# Sequence edits to a minibinder against a Tessaracoccus flavescens oxidoreductase domain

The target was the NADP-dependent oxidoreductase domain-containing protein from Tessaracoccus flavescens.

Target sequence: MHSPDPETPIEDTLAALTELVGEGKVRYIGHSNFTPEQAVEAAEVATRDGYESFISTQNEYSLVSREFEVTMQPVAIEYGLGVFPYFPLANGLLTGKYTREGGGEGRLRTLKPALLADTDWDQLEAYQRICDEAGHSMLDVTFQWLLAQPNISSVIAGATRPEQVARNAQAGSAEVPRDVLVAVDDLFAR

Starting binder sequence: MEVVKDEDGRMFLYIRNSKGEEQVYELEKIEDGVYFVDVELDDVHLPLTVIVFPDGDVMVFVN

Folding the sequences together gives this model.
Amino acid sequence: MHSPDPETPIEDTLAALTELVGEGKVRYIGHSNFTPEQAVEAAEVATRDGYESFISTQNEYSLVSREFEVTMQPVAIEYGLGVFPYFPLANGLLTGKYTREGGGEGRLRTLKPALLADTDWDQLEAYQRICDEAGHSMLDVTFQWLLAQPNISSVIAGATRPEQVARNAQAGSAEVPRDVLVAVDDLFAR
Amino acid sequence: MEVVKDEDGRMFLYIRNSKGEEQVYELEKIEDGVYFVDVELDDVHLPLTVIVFPDGDVMVFVN
């Protein structure tokens, strides 16, 4: 993910994006990794100067990365922004494929060993137990928890192959009971 | 603006600047349906994530 370019005034960005929208199949614009202040300024400038308004935001958001809830989420709710979370599975930790004892045969153990070492295994094991008792995979429950959050427009999980897209879409249609989602939410509460 | 696929499957972004001049950028594929491109339009730098939906609609996120 690329960060916003701080050297470009928002007025210039909005003017350029409005020109891009004018004749084509691009009808909607969003921002990625804007701060709440940048998002509010963009909305105010777009309204004031008659530019196209952003309708969506793309930010990091998952059960283990919930800073979004106290930063951009209130802005998204107030301004009606659709939310596109990235890293929704926390590099695969929220799929159930890694374990404390060394089940990390995947590339995360090789490429990001510090992330695995800093993982709260008691929390993940409790999460797995909740999923097992509910009869749903951790992947299904993770996606359903995200889809239940305010303003979520889509969960694009970084799929690179058709089978990954199909698997992620199937997780989005699972029927996970609300009380399971509440229990999971409480488990990962700060 | 318009997103076009060529015969070889490469994706291009066609845009017009304020002078009416057409610019063409090849999109960098991140994953199926998700692309990145650095655009310079009328001296404005636009680092864009471009999402192309199956129906051909396009959504753009400025980074």

All structures and all judgments of binding below came from computation, and none from experiment.

## The binder's termini and its contacts with target helices and strands

Design 1 applied N63D to the starting binder, which served as the first baseline. The binder's C-terminal N63 lay against target H2 and hydrogen-bonded to target S32. The design was level with the baseline by the score, and the edit was not kept. D63 preserved both contacts and added target S3, suggesting that the similarly shaped aspartate could stand in for asparagine despite its charge.

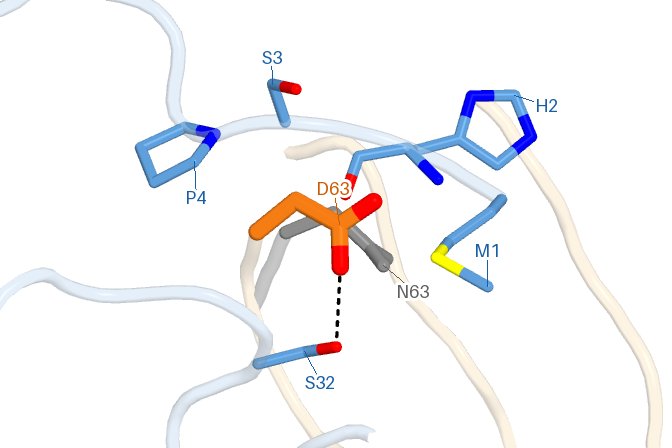
Binder edit N63D beside target H2, S3, P4 and S32, with the old side chain in gray, the new one in orange and target residues in blue. The close-ups each come from a single predicted structure, whose polar contacts are dashed; the text follows the consensus of the predictions, so the two can differ.

Design 2 introduced V44T in binder strand 6, where valine contacted D12 and A16 on a target helix. Predicted binding was about the same, so the baseline stood. T44 touched the same two residues, probably because threonine shares the size and branched shape of valine.

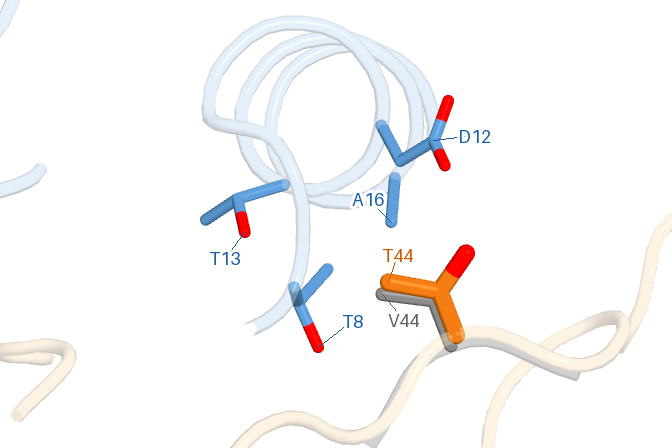
Binder edit V44T with target T8, D12, T13 and A16.

Design 3 placed G56E in binder strand 7, at a glycine that only grazed target K25. It performed comparably to the baseline in silico and was not adopted. E56 found no lasting partner on the target, so the added charge apparently went unused.

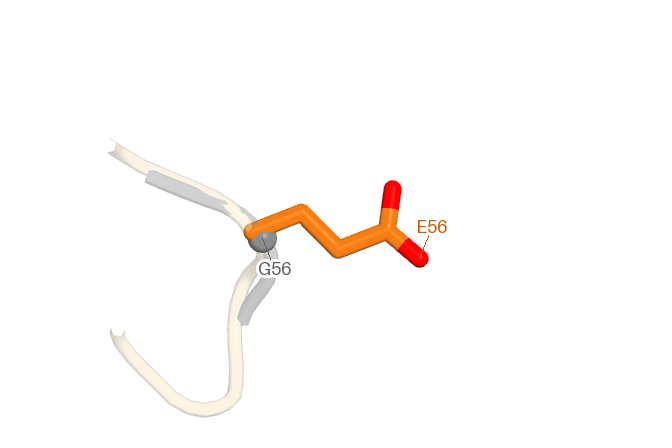
Binder edit G56E, with the old binder overlaid on the new pose and no target residue near enough to draw.

Design 4 combined M1L and N63D at the two ends of the binder. Binder M1 had a backbone hydrogen bond with target E23 and touched target V26, while binder N63 engaged target H2 and S32. The pair made no appreciable difference by the score, and neither edit was retained. L1 contacted target K25 and V26 without the bond to E23, and D63 again added target S3. These small exchanges may have offset one another or simply mattered little.

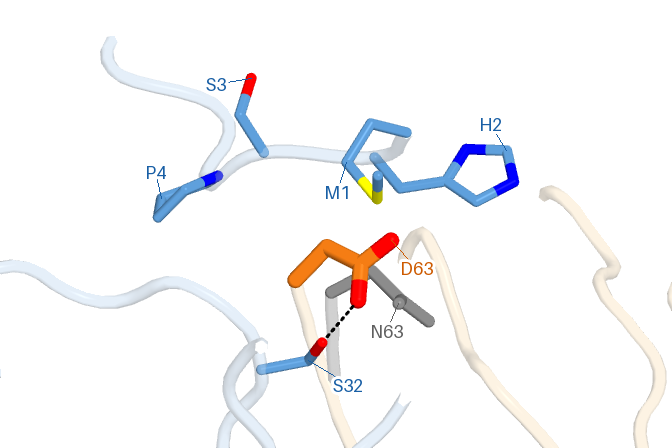
Binder edit N63D in design 4, with target H2, S3, P4 and S32.

Design 5 carried L46N in binder strand 6, replacing a leucine that rested on the target's helical T13 and A16. It was predicted to bind worse and was discarded. No reliable bound arrangement emerged, leaving the new contacts unknown. A plausible cause was the cost of burying a polar amide where leucine had supplied nonpolar packing.

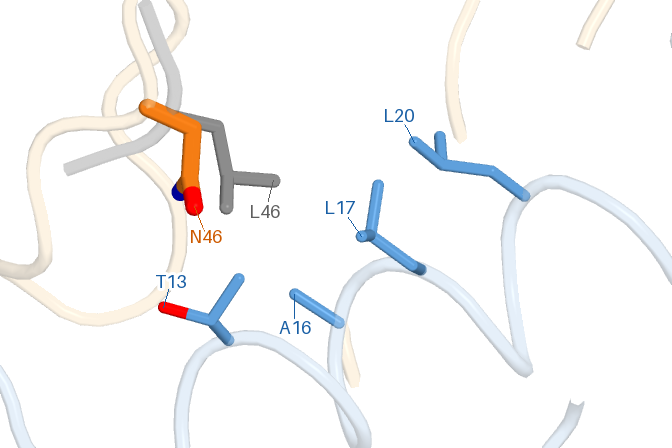
Binder edit L46N with target T13, A16, L17 and L20.

Design 6 paired F36Y in binder strand 5 with F61W in strand 7. F36 had touched target H2, and F61 had covered target strand residues G30, H31, S56, Q58 and F84. The design roughly tied with the baseline in silico and was set aside. Y36 had no persistent target contact, whereas W61 occupied the same patch as F61 and hydrogen-bonded to target S56. The separate effects of the two edits could not be resolved.

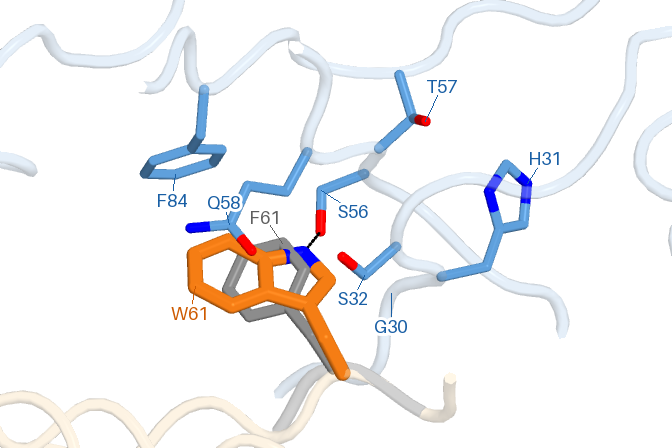
Binder edit F61W with target G30, H31, S56, Q58 and F84.

Design 7 joined F61M with N63D, replacing the binder's ring on that same patch and its amide beside target H2 and S32. It outperformed the baseline in silico, and both edits were carried forward. M61 contacted target G30, Q58 and F84. D63 touched target H2 and S3 and hydrogen-bonded to S32 and the S3 backbone. Elsewhere, binder I51 reached target F84, and target R27 gained a salt bridge with binder D57 and a backbone hydrogen bond with binder V58, although binder V62 left target H31. The flexible methionine may have let strand 7 settle along the target, but this comparison alone could not divide the credit between the edits.

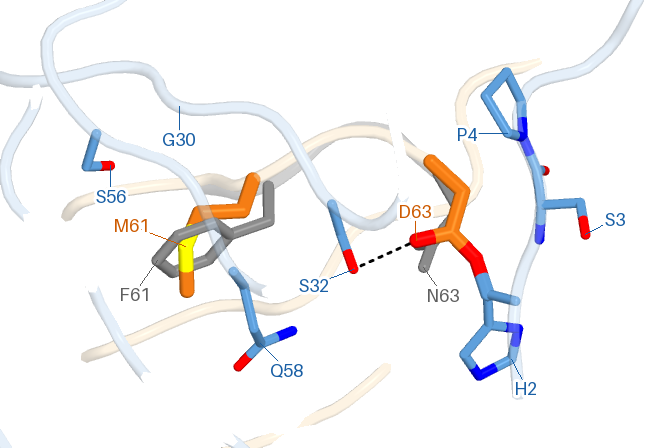
Binder edits F61M and N63D with target H2, S3, G30, S32, S56 and Q58.

## The patch around target F84

Design 8 shortened a side chain in binder strand 6 with I51V, at an isoleucine that now leaned on target F84. It was superior by the score and became the baseline. V51 made no consistent contact with the target, so the contacts did not explain the gain. Removing a methyl group might have eased crowding near F84.

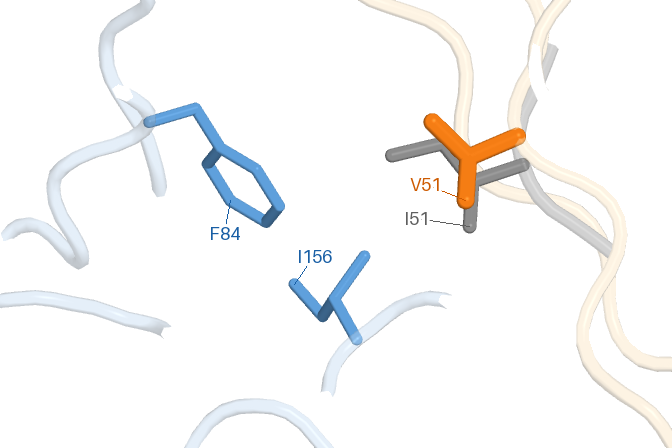
Binder edit I51V with target F84 and I156.

Design 9 tested M61Y in binder strand 7. In the new baseline, the methionine touched target G30, H31, Q58 and F84. The design underperformed in silico, and methionine stayed. Y61 kept those contacts and added packing and a hydrogen bond with target S56, but target Y28 lost both its contact with binder F53 and its backbone hydrogen bond with binder V58. The rigid ring seemed to gain a local bond at the expense of fit further along the strand.

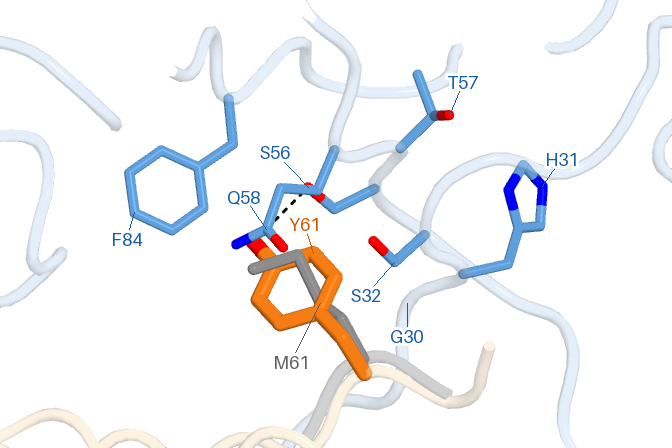
Binder edit M61Y with target G30, H31, S56, Q58 and F84.

Design 10 restored the starting residue with M61F, again replacing the methionine on target G30, H31, Q58 and F84. It was predicted to bind far worse and was rejected. F61 touched the same residues, and binder D32, F36 and P54 picked up target T160, H2 and V165, respectively. However, binder F53 lost target Y28, while target R27 lost its contact with binder D57 and its backbone bond with binder V58. This single reversal showed that methionine mattered in this background. Both rings probably disturbed the strand pairing, with the tyrosine's bond to target S56 perhaps softening its penalty.

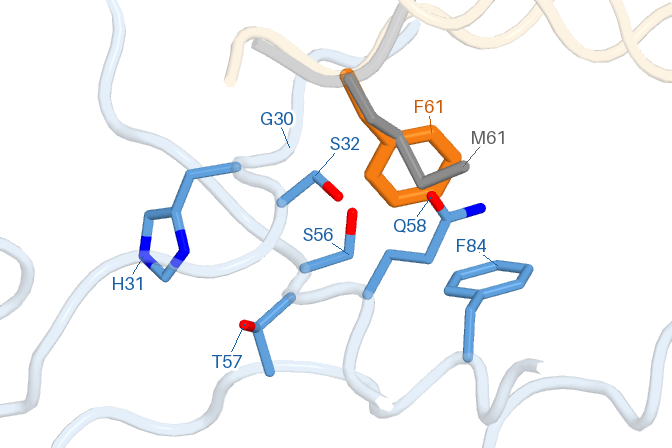
Binder edit M61F with target G30, H31, S56, Q58 and F84.

## The binder's C-terminal end

Design 11 made the edit V62N at the end of binder strand 7. The valine nestled among target T13, L17, F34 and F54, and its backbone hydrogen-bonded to target G30 and S32. The result was far inferior by the score, so valine remained. The complex could not be modelled with confidence, likely because this largely hydrophobic pocket offered an amide little in return for shedding water.

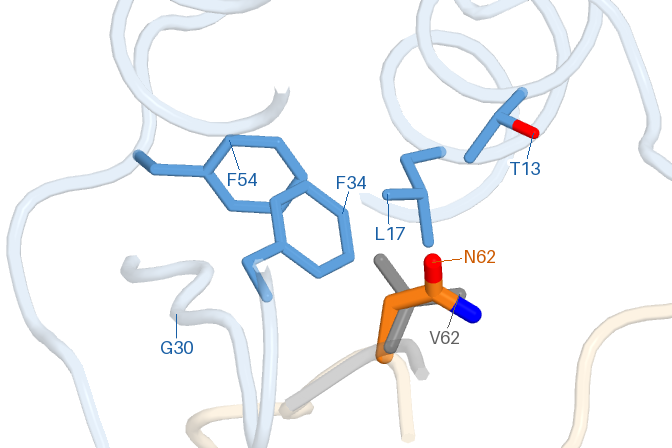
Binder edit V62N with target T13, L17, G30, F34 and F54.

Design 12 reverted the binder's terminal residue with D63N. In the baseline, the aspartate only brushed target S32, N33 and F34. The reversal was predicted to bind worse, and D63 was kept. N63 touched target H2 and hydrogen-bonded to target S32 and the D5 backbone. Binder F36, H45 and V62 also regained target H2, D5 and H31, respectively, yet target Y28 again lost its packing with binder F53 and its backbone bond with binder V58. Asparagine may have favored an arrangement that held the target's N-terminal loop at the cost of strand pairing. Because N63D had been neutral in design 1, its value appeared to depend on the accompanying edits.

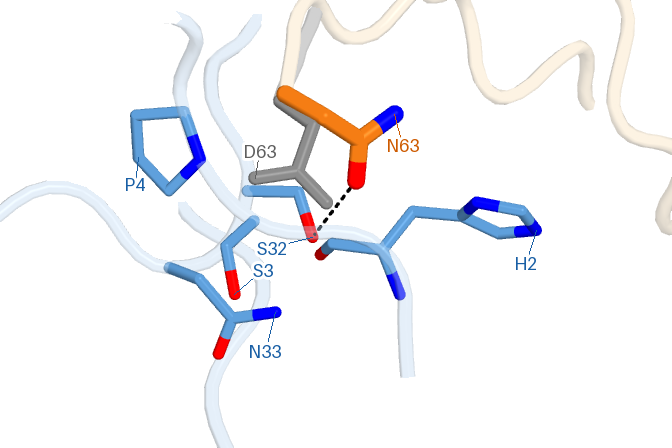
Binder edit D63N with target H2, S3, P4, S32 and N33.

Design 13 used V62L, lengthening the binder side chain enclosed by target T13, L17, F34 and F54. It underperformed by a wide margin in silico and was dropped. No trustworthy placement of the binder was obtained. Together with V62N, this suggested that hydrophobicity was not enough and that the site needed the compact, beta-branched shape of valine.

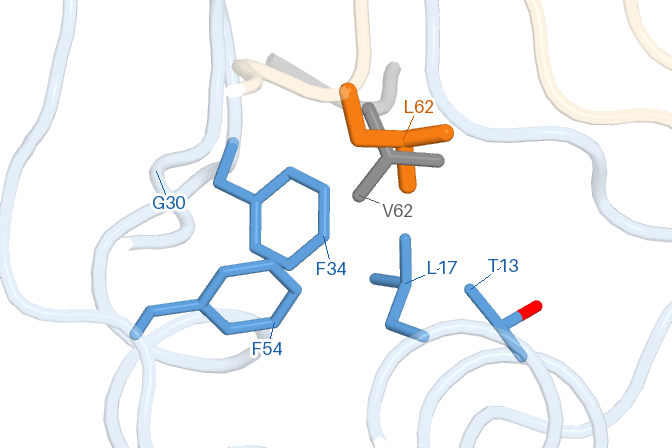
Binder edit V62L with target T13, L17, G30, F34 and F54.

## The paired strands and the neighboring target helix

Design 14 put M59P into binder strand 7, where methionine lay across target Y28 and F84. Predicted binding was far worse, leaving the baseline unchanged. The binder's position on the target was too uncertain to assign contacts. Proline lacks a backbone amide hydrogen and restricts backbone angles, so it probably distorted the strand as well as removing the methionine's packing.

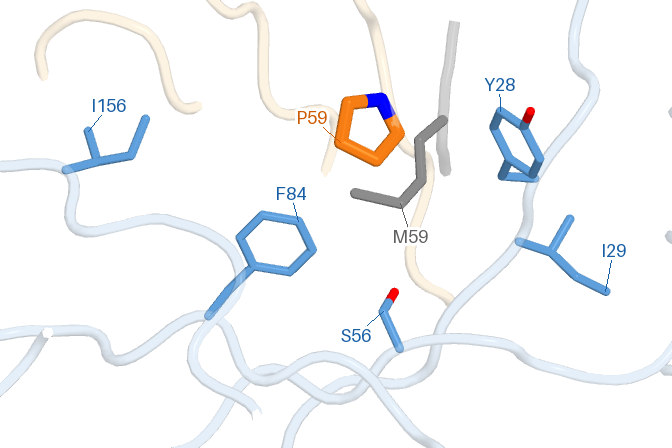
Binder edit M59P with target Y28, I29, S56, F84 and I156.

Design 15 returned to binder strand 6 with V44W, at the valine facing target D12 and A16. By the score it was greatly inferior, and it was not taken forward. W44 contacted target T8 instead, and binder M59 gained target I29. Since the valine-sized threonine had been tolerated, the indole was probably too bulky to sit against the helix.

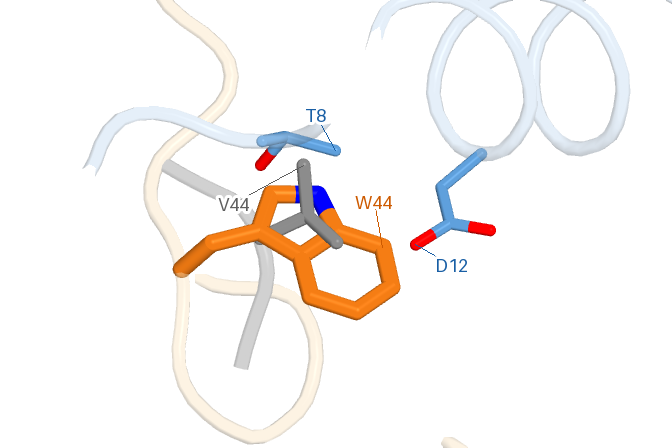
Binder edit V44W with target T8 and D12, the old binder being overlaid on the new pose.

Design 16 introduced V58L in binder strand 7, where valine formed backbone hydrogen bonds with target R27 and Y28. It was predicted to bind better and became the baseline. L58 bonded to the backbones of target K25 and R27 and packed against target V26. Binder V60 gained target I29, while binder V44 lost target A16 and binder M61 lost target H31. The longer side chain likely added hydrophobic contact and helped extend the pairing into the target's loop.

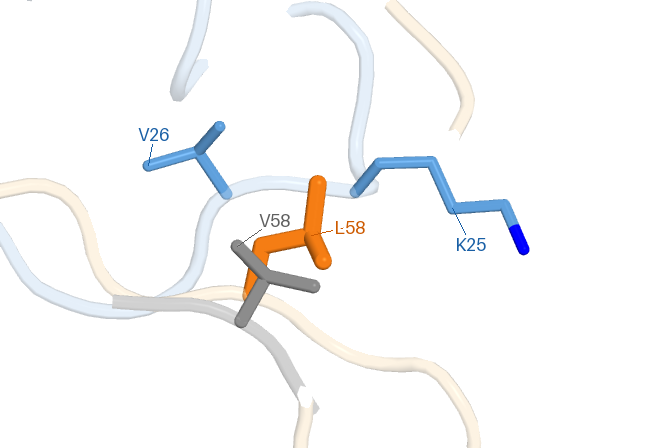
Binder edit V58L with target K25 and V26.

## The interface as a whole

Design 16 was the best overall, carrying I51V, V58L, F61M and N63D. It was predicted to bind far better than the starting binder, and its interface was modelled with confidence.

Final binder sequence: MEVVKDEDGRMFLYIRNSKGEEQVYELEKIEDGVYFVDVELDDVHLPLTVVVFPDGDLMVMVD

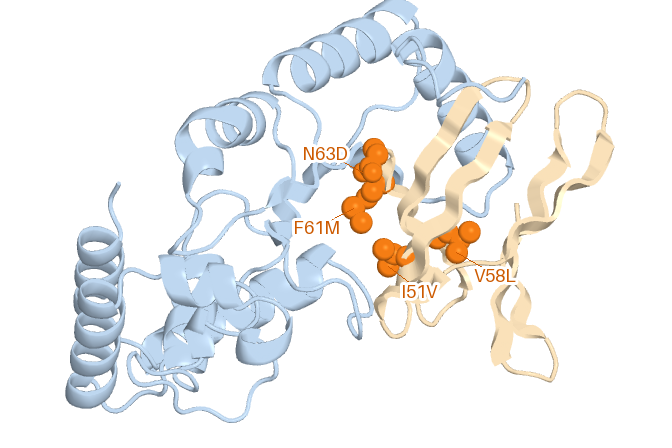
The whole final complex, with the target in pale blue, the binder in pale orange and the side chains that differ from the start as orange spheres.

The predictions favored a binder whose strand 7 paired with the target backbone from K25 to S32, through binder positions 58, 60 and 62. On one face of that strand, leucine at 58 and valine at 60 covered target V26, and compact valine at 62 filled the pocket of target T13, L17, F34 and F54. On the other face, methionine at 59 lay on target Y28 and F84, and flexible methionine at 61 was preferred to phenylalanine or tyrosine. Binder D57 supplied a salt bridge to target R27 and binder F53 packed against target Y28, although these two, like binder V60, were never varied.

Around that strand, the predictions favored a small branched residue at binder position 44, leucine over asparagine at 46, valine over isoleucine at 51, and aspartate at 63 once M61 and V51 were present. They disfavored proline at 59, a polar or longer side chain at 62, and bulk at 44. They also disfavored edits that gained contacts elsewhere while giving up those with target R27 and Y28.